Review of a designed minibinder against an Rrf2 family transcriptional regulator

The target was an Rrf2 family transcriptional regulator from Bacteria candidate phyla, and the site posed a mixed chemical problem. Nonpolar and aromatic side chains formed a patch that called for burial, yet serines, a glutamine and a histidine were interspersed with them, and lysine and arginines lay around the edge. A binder had to cover the greasy part without stranding polar groups or crowding positive charge. No binding was measured for this document: every structure and every effect described is a computed prediction.

Target sequence: MTFSRECDYALKGLALLAAEAGARPLMLAEIAAREELPQSFLSKIFHKLLKHGLLVSHRGVQRGYTLARDPWAIPLRAILEAIEGPDLFDRCMFSHQRCGEGTSCLIHVAWRDVRPQVQAAFEKITLQDLVNARGAATGIGNVLESRRDQYP
Starting minibinder sequence: RLRELRRAYRKVKRLAREHEALKEAGESEEFLKELDRRYVEIAKEEAKKLGIEVPEDEEFTIDDMAFILRERVAEAQ

Predicted structure:
Amino acid sequence: MTFSRECDYALKGLALLAAEAGARPLMLAEIAAREELPQSFLSKIFHKLLKHGLLVSHRGVQRGYTLARDPWAIPLRAILEAIEGPDLFDRCMFSHQRCGEGTSCLIHVAWRDVRPQVQAAFEKITLQDLVNARGAATGIGNVLESRRDQYP
Amino acid sequence: RLRELRRAYRKVKRLAREHEALKEAGESEEFLKELDRRYVEIAKEEAKKLGIEVPEDEEFTIDDMAFILRERVAEAQ
């Protein structure tokens, strides 16, 4: 399972908004500059995030974007599905086709047993967890282990 | 500059609307895909005239291009 560059940039943009929570809306150009991302590509990504209710667009004096929910209330699964589509976890581990369609029965059987566990893990990991891990990566130690359950 | 941005946005928005209308009218997927490609080329040319960078190694639909220009108009206001 490989996540796209779109996912990487979406997470970077959302993490910046989460870190600035409650401060003020951020303009898309601001986010692109601070995260060193192509602005036109970030526009495409933010359009998807708006459609899926993960962002709020503000107009007028405080123009820009904020998160639609508290970062603790945004599971990683919701972000990944907004970018990759609702069938993300229905796809074969080794292809973008649905499991069982033109694929090996042996791989299909194994993946079907593991898939719910992966989905559950991505439901537990939140945007705030990613923000906390990003901040700790600039400090001492590795805090990703504090969310143990499923991820080293 | 804002006037030129708004003109480009209206043009690209119209292309996006036409594509959607043809999709709703039941045109073939093959035709719609080719039309999208052609409309995106027009939109990229408009963006280029305005100095708006659109990465060549990423795929964009006509709807994506319309949103890009919408955001640039909002930024310039």

The starting binder, the first reference, engaged the site with a loop (residues 53 to 60) and its third helix. Its Phe67 packed against target Ser43, His47 and Leu50, and its Phe60 against target Ser40, Phe41 and Lys44. Acidic residues Asp57 and Glu58 paired with target Arg5, while Arg70 sat uncomfortably near target Arg59, a like charge.

Evaluated first was Asp57Ser/Glu58His/Glu75Asn. This mutant was predicted to bind far more weakly than the reference, which was retained. Asp57 and Glu58 had formed salt bridges with target Arg5, and Glu75 had hydrogen-bonded to target Gln39. The mutant's modelled pose was too uncertain to read new contacts, but losing two acids beside an arginine probably hurt.

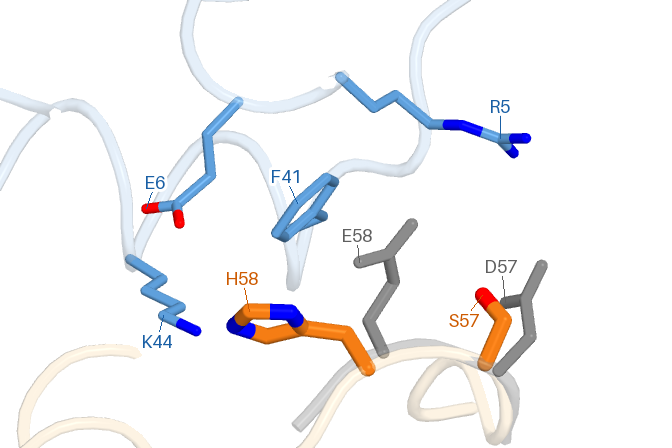
Asp57Ser and Glu58His laid onto the earlier pose, with the old side chains gray, the new ones orange and target residues Arg5, Glu6, Phe41 and Lys44 blue. In every panel, a dashed line is a polar contact in that particular model; the discussion ignores those that don't recur across predictions.

In silico, Ala74Glu was expected to raise affinity for the target, and it became the new reference. Ala74 had only packed against target Arg63; at Glu74 the backbone hydrogen-bonded to that arginine. Elsewhere, Phe60 lost its contact with target Ser40 and Asp64 its salt bridge with target Lys44. A negative charge near target Arg59 and Arg63 plausibly outweighed those losses.

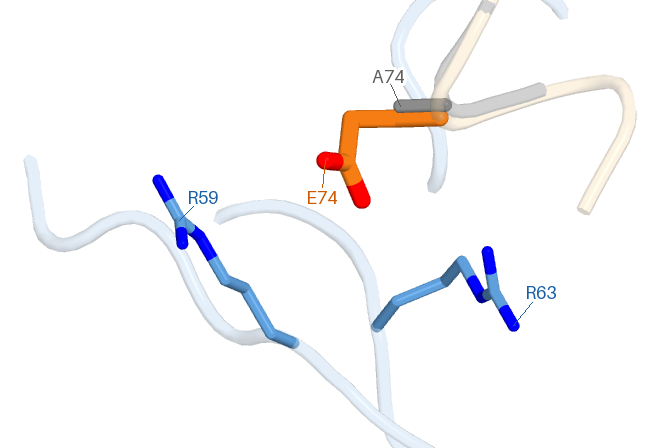
Ala74Glu beside target Arg59 and Arg63.

Per the model, binding after Ile68Val, relative to the reference, moved neither up nor down to any clear degree, so the mutation was not carried forward. Both side chains packed on target Ser40. Phe60 regained its contact with that serine, and the backbone of Gln77 bonded to target Arg63. The similar nonpolar character of the two residues may explain the small effect.

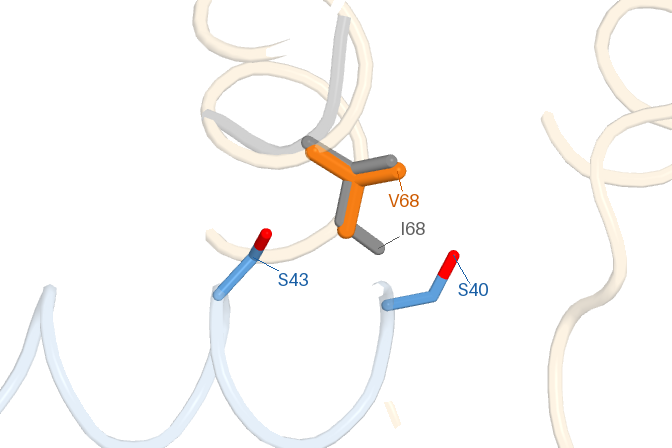
Ile68Val near target Ser40 and Ser43.

The predicted outcome of Phe60Met/Glu71Val for engagement of the target was essentially no change, and the reference stayed as it was. Met60 kept the packing on target Lys44 but lost Phe41. Val71 gave up a hydrogen bond and packing with target Tyr65 and packed on Leu28 instead, while Glu75 also gained contacts with Leu28. New nonpolar contact may have offset the lost hydrogen bond.

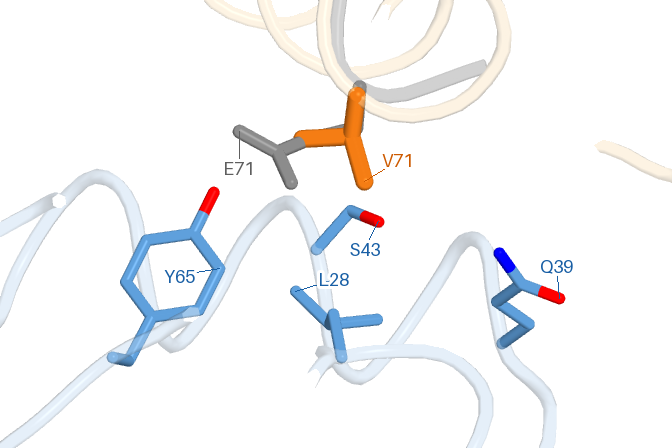
Glu71Val among target Leu28, Gln39, Ser43 and Tyr65.

Swapped into the reference, the Glu59Ser/Glu71Gln change was predicted to impair binding severely, and it was dropped. Glu59 had used its backbone to hydrogen-bond to target Lys44, and Glu71 had bonded to and packed on target Tyr65. No reliable pose emerged for the mutant. These contacts do not explain so large a loss, since serine still has a backbone and glutamine can still hydrogen-bond.

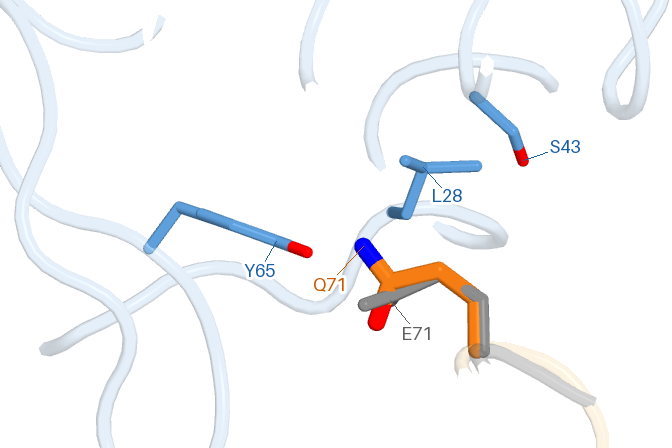
Glu71Gln laid onto the earlier pose near target Leu28, Ser43 and Tyr65.

Evaluated next was Ile52His/Ile68Thr. This mutant was predicted to bind much more weakly than the reference, which was kept. His52 lost a marginal contact with target Ser40. Thr68 packed on target Ser40 and Ser43 and hydrogen-bonded to Ser43; Asp64 and Arg72 also gained hydrogen bonds, to target His47 and Gln39, while Phe60 lost Phe41. The gains did not rescue the mutant, perhaps because two nonpolar side chains had become polar.

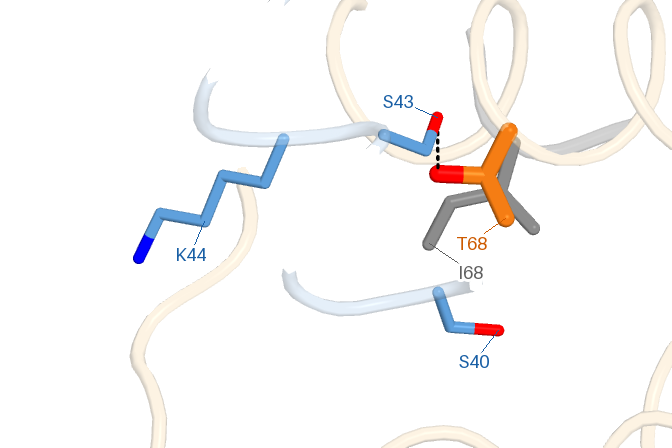
Ile68Thr near target Ser40, Ser43 and Lys44.

In silico, Glu59Gly/Phe60Tyr/Glu74Lys was expected to lower affinity for the target greatly, and the reference stood. The residues replaced had supplied a backbone hydrogen bond to target Lys44, packing on Phe41 and Lys44, and a backbone hydrogen bond to Arg63, respectively. The mutant's pose could not be trusted. Lysine at 74 would place positive charge near target arginines, a likely contributor, though the three mutations were not separated.

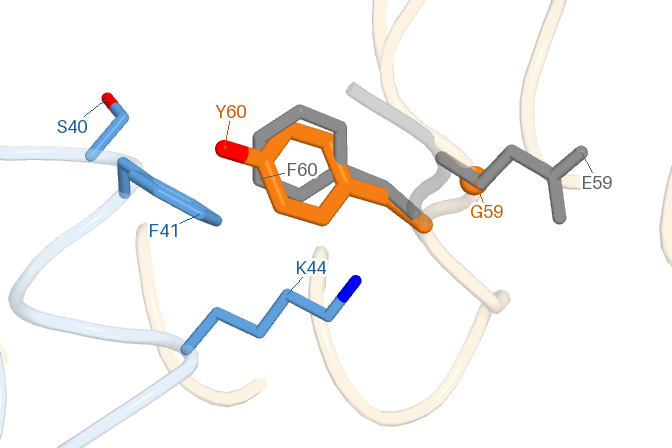
Glu59Gly and Phe60Tyr laid onto the earlier pose by target Ser40, Phe41 and Lys44.

Per the model, binding after Arg72Glu, relative to the reference, moved downward, and the mutation was not kept. Arg72 had grazed target Gln39 and Ser40; Glu72 grazed only Gln39. So small a difference in contact does not account for the loss.

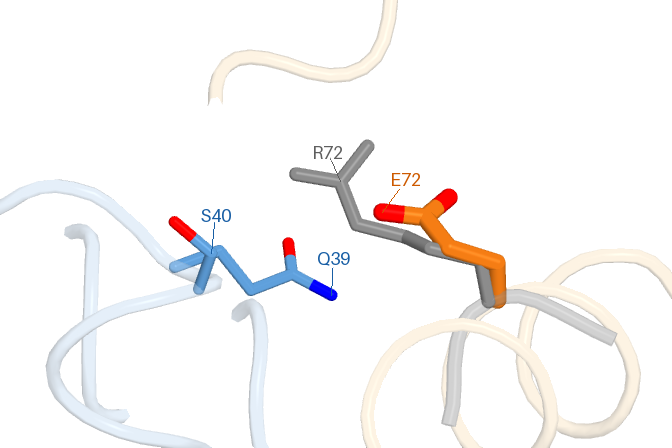
Arg72Glu at target Gln39 and Ser40.

The predicted outcome of Glu53Leu/Phe67His for engagement of the target was a heavy loss, and the reference was unchanged. The backbone of Glu53 had hydrogen-bonded to target Ser40, and Phe67 had packed on target Ser43, His47 and Leu50. No dependable pose was obtained for the mutant. Histidine is more polar than phenylalanine, so it probably suited this partly greasy pocket less well.

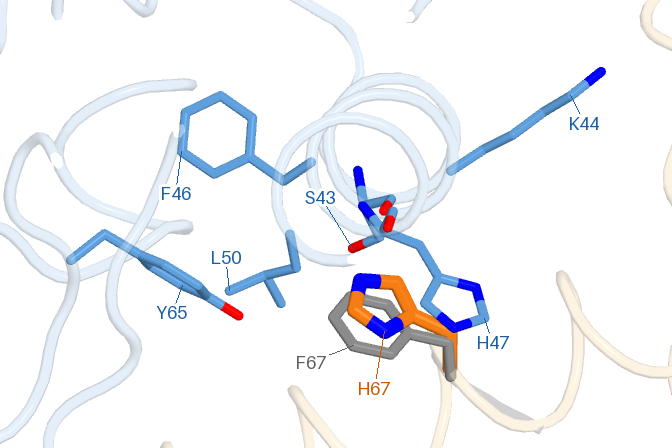
Phe67His laid onto the earlier pose amid target Ser43, Lys44, Phe46, His47, Leu50 and Tyr65.

Swapped into the reference, the Ile68Met/Arg70Asp change was predicted to boost binding to the target, and this mutant became the reference. Met68 packed on target Ser43 as well as Ser40. Arg70 had faced target Arg59 with like charge, whereas Asp70 formed a salt bridge with it. Asp64 gained a hydrogen bond to target His47, and Phe60 exchanged Phe41 for Ser40. Replacing repulsion with attraction was a likely benefit, although the two mutations were not tested apart.

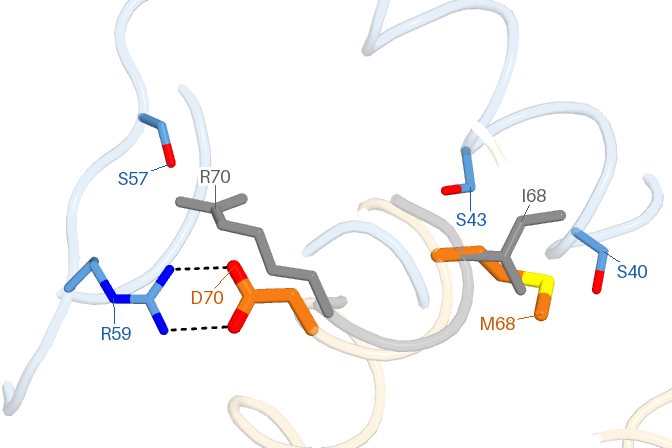
Ile68Met and Arg70Asp near target Ser40, Ser43, Ser57 and Arg59.

Evaluated against this reference was Asp64Leu/Asp70Glu/Arg72Gln. This mutant was predicted to bind far more weakly, and it was set aside. Asp64 had hydrogen-bonded to target His47, Asp70 had paired with Arg59, and Arg72 had packed on Gln39 and bonded to Ser40. The new pose was unreliable. Leucine cannot replace the hydrogen bond of Asp64, which may be part of the loss.

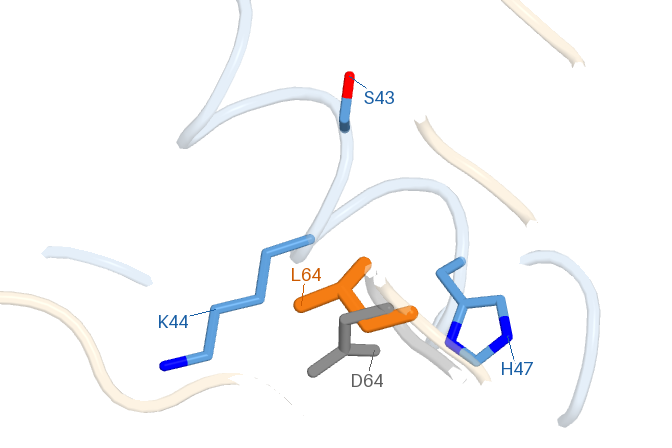
Asp64Leu near target Ser43, Lys44 and His47.

In silico, Phe60Trp/Asp64Leu/Asp70Glu was expected to lower affinity for the target sharply, so the reference remained. Phe60 had packed on target Ser40 and Lys44; the other two positions had held the hydrogen bond to His47 and the salt bridge to Arg59. Again the pose was not credible. The missing hydrogen bond at 64 is a plausible factor, but the bulkier tryptophan cannot be judged separately.

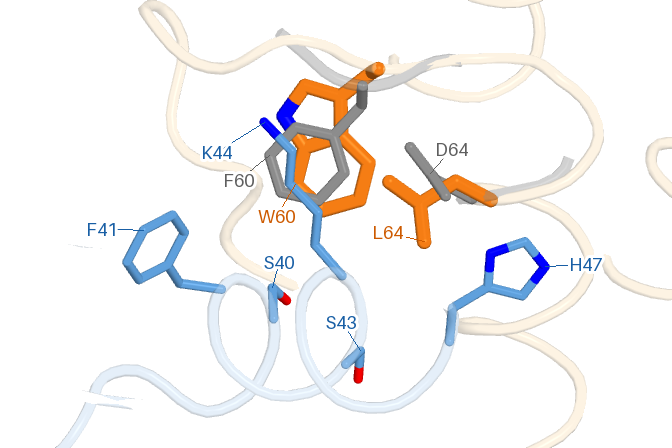
Phe60Trp and Asp64Leu near target Ser40, Phe41, Ser43, Lys44 and His47.

Per the model, binding after Arg17Glu/Leu22Ala/Glu27Ala, relative to the reference, moved upward, and the triple mutant became the reference. None of these positions, in the first helix and the loop after it, touched the target before or after. The only noted interface change was that Glu75 no longer packed on target Met27. The contacts therefore do not explain the gain.

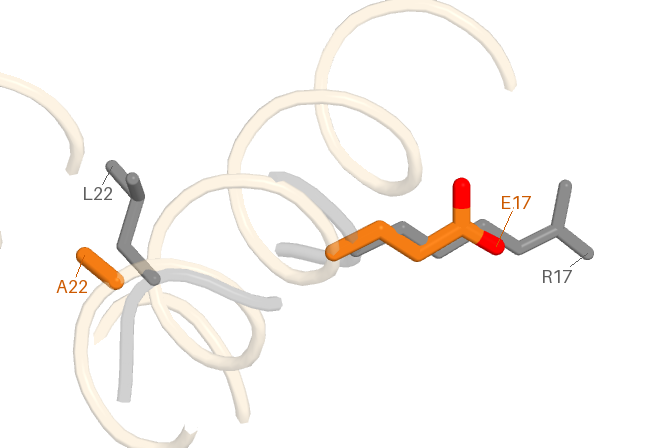
Arg17Glu and Leu22Ala, with no target residue close enough to be drawn.

The predicted outcome of Glu58Lys/Phe67Ser/Glu71Gln for engagement of the target was a large loss, and the mutant was rejected. Glu58 had paired with target Arg5 and packed on Phe41, Phe67 had filled the pocket at Ser43, His47 and Leu50, and Glu71 had contacted Tyr65. The pose was again too uncertain to interpret. Small, polar serine probably filled the place of phenylalanine poorly, though the other mutations may have contributed.

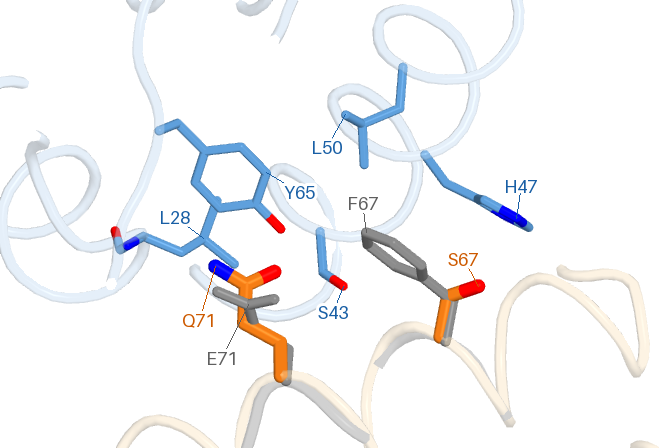
Phe67Ser and Glu71Gln laid onto the earlier pose near target Leu28, Ser43, His47, Leu50 and Tyr65.

Swapped into the reference, the Lys44Leu/Glu71Ala change was predicted to boost binding to the target, and it was carried forward. The binder's own Lys44, in its second helix, made no target contact, nor did Leu44. Ala71 kept only light touches on target Leu28 and Tyr65, losing the hydrogen bond of Glu71. Phe67, however, gained packing on target Phe46 and Tyr65, possibly because the smaller alanine left room.

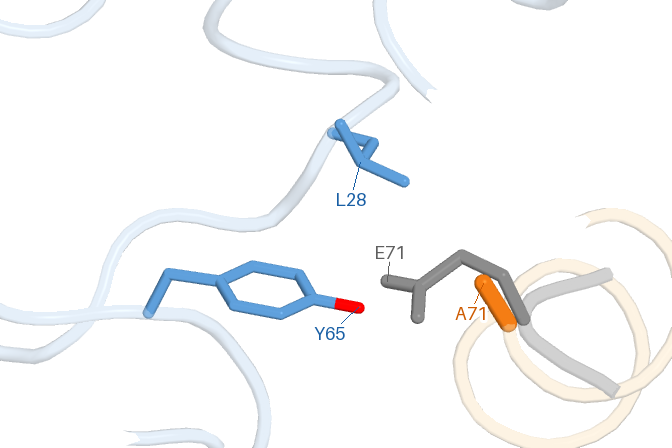
Glu71Ala beside target Leu28 and Tyr65.

Evaluated on the updated reference was Pro55Ser/Asp70Ala. This mutant was predicted to bind about as strongly as the reference, which was retained. Pro55 had made slight contact with target Ser40 and Phe41, and Ser55 made none; Ala70 lost the salt bridge with Arg59. Glu74 also paired with Arg59 in the reference, which may have cushioned that loss.

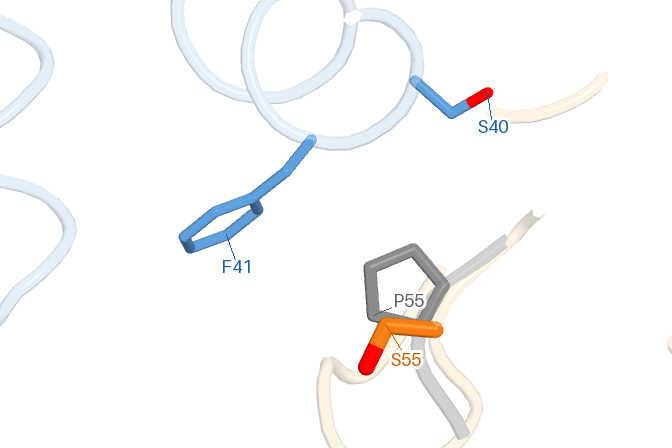
Pro55Ser near target Ser40 and Phe41.

In silico, Arg72Tyr/Glu75Leu/Gln77Arg was expected to lower affinity for the target by a wide margin, and it was not adopted. Tyr72 packed on target Gln39, and residue 77 kept its backbone bond to Arg63. Leu75 still packed on Met27 and Ala29 but lost the hydrogen bonds Glu75 had made to the backbone of Leu28 and Ala29. That uncompensated polar loss probably mattered.

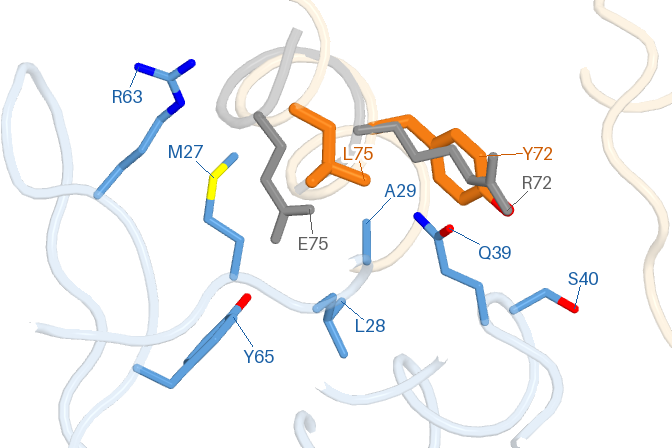
Arg72Tyr and Glu75Leu among target Met27, Leu28, Ala29, Gln39, Ser40, Arg63 and Tyr65.

The best design overall was therefore the Lys44Leu/Glu71Ala mutant, which also carried Ala74Glu, Ile68Met/Arg70Asp and Arg17Glu/Leu22Ala/Glu27Ala. It was predicted to bind far better than the starting binder, with a confidently modelled interface.

Best design sequence: RLRELRRAYRKVKRLAEEHEAAKEAGASEEFLKELDRRYVEIALEEAKKLGIEVPEDEEFTIDDMAFMLDARVEEAQ

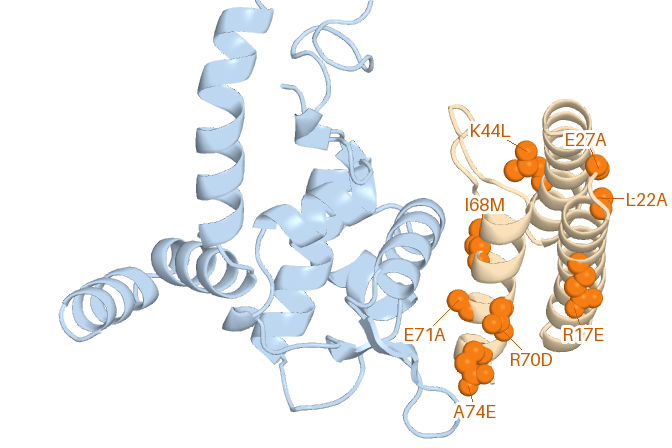
The whole final complex, with the target pale blue, the binder pale orange and the side chains that differ from the start shown as orange spheres.

For this target, the predictions favor a large aromatic at binder position 67, packed among Ser43, Phe46, His47, Leu50 and Tyr65; histidine and serine there appeared only in mutants that fared far worse. They favor a nonpolar side chain at 68, where valine matched isoleucine and methionine came with a gain, and a small one at 71, where alanine accompanied an improvement. Phenylalanine at 60 is the safe choice, with methionine tolerated in a pair.

Around the rim, they favor acids facing the target's arginines. Glu74 has the clearest support, having been tested alone. Asp70 is better regarded as helpful than essential, since alanine cost little alongside Pro55Ser. Keeping Asp57 and Glu58 near Arg5, Asp64 near His47 and Glu75 at the Leu28 and Ala29 backbone is also advisable, though their replacements were only tried in combination. Arg72 should stay, as glutamate alone weakened predicted binding for no evident reason. The loop's backbone hydrogen bonds from Glu53 and Glu59 deserve protection too. What to avoid is added positive charge facing the arginines, polar replacements for Phe67, and leucine where an acid hydrogen-bonds. The gain from residues 17, 22 and 27 is a reminder that positions away from the interface can matter in the model, even when contacts cannot say why.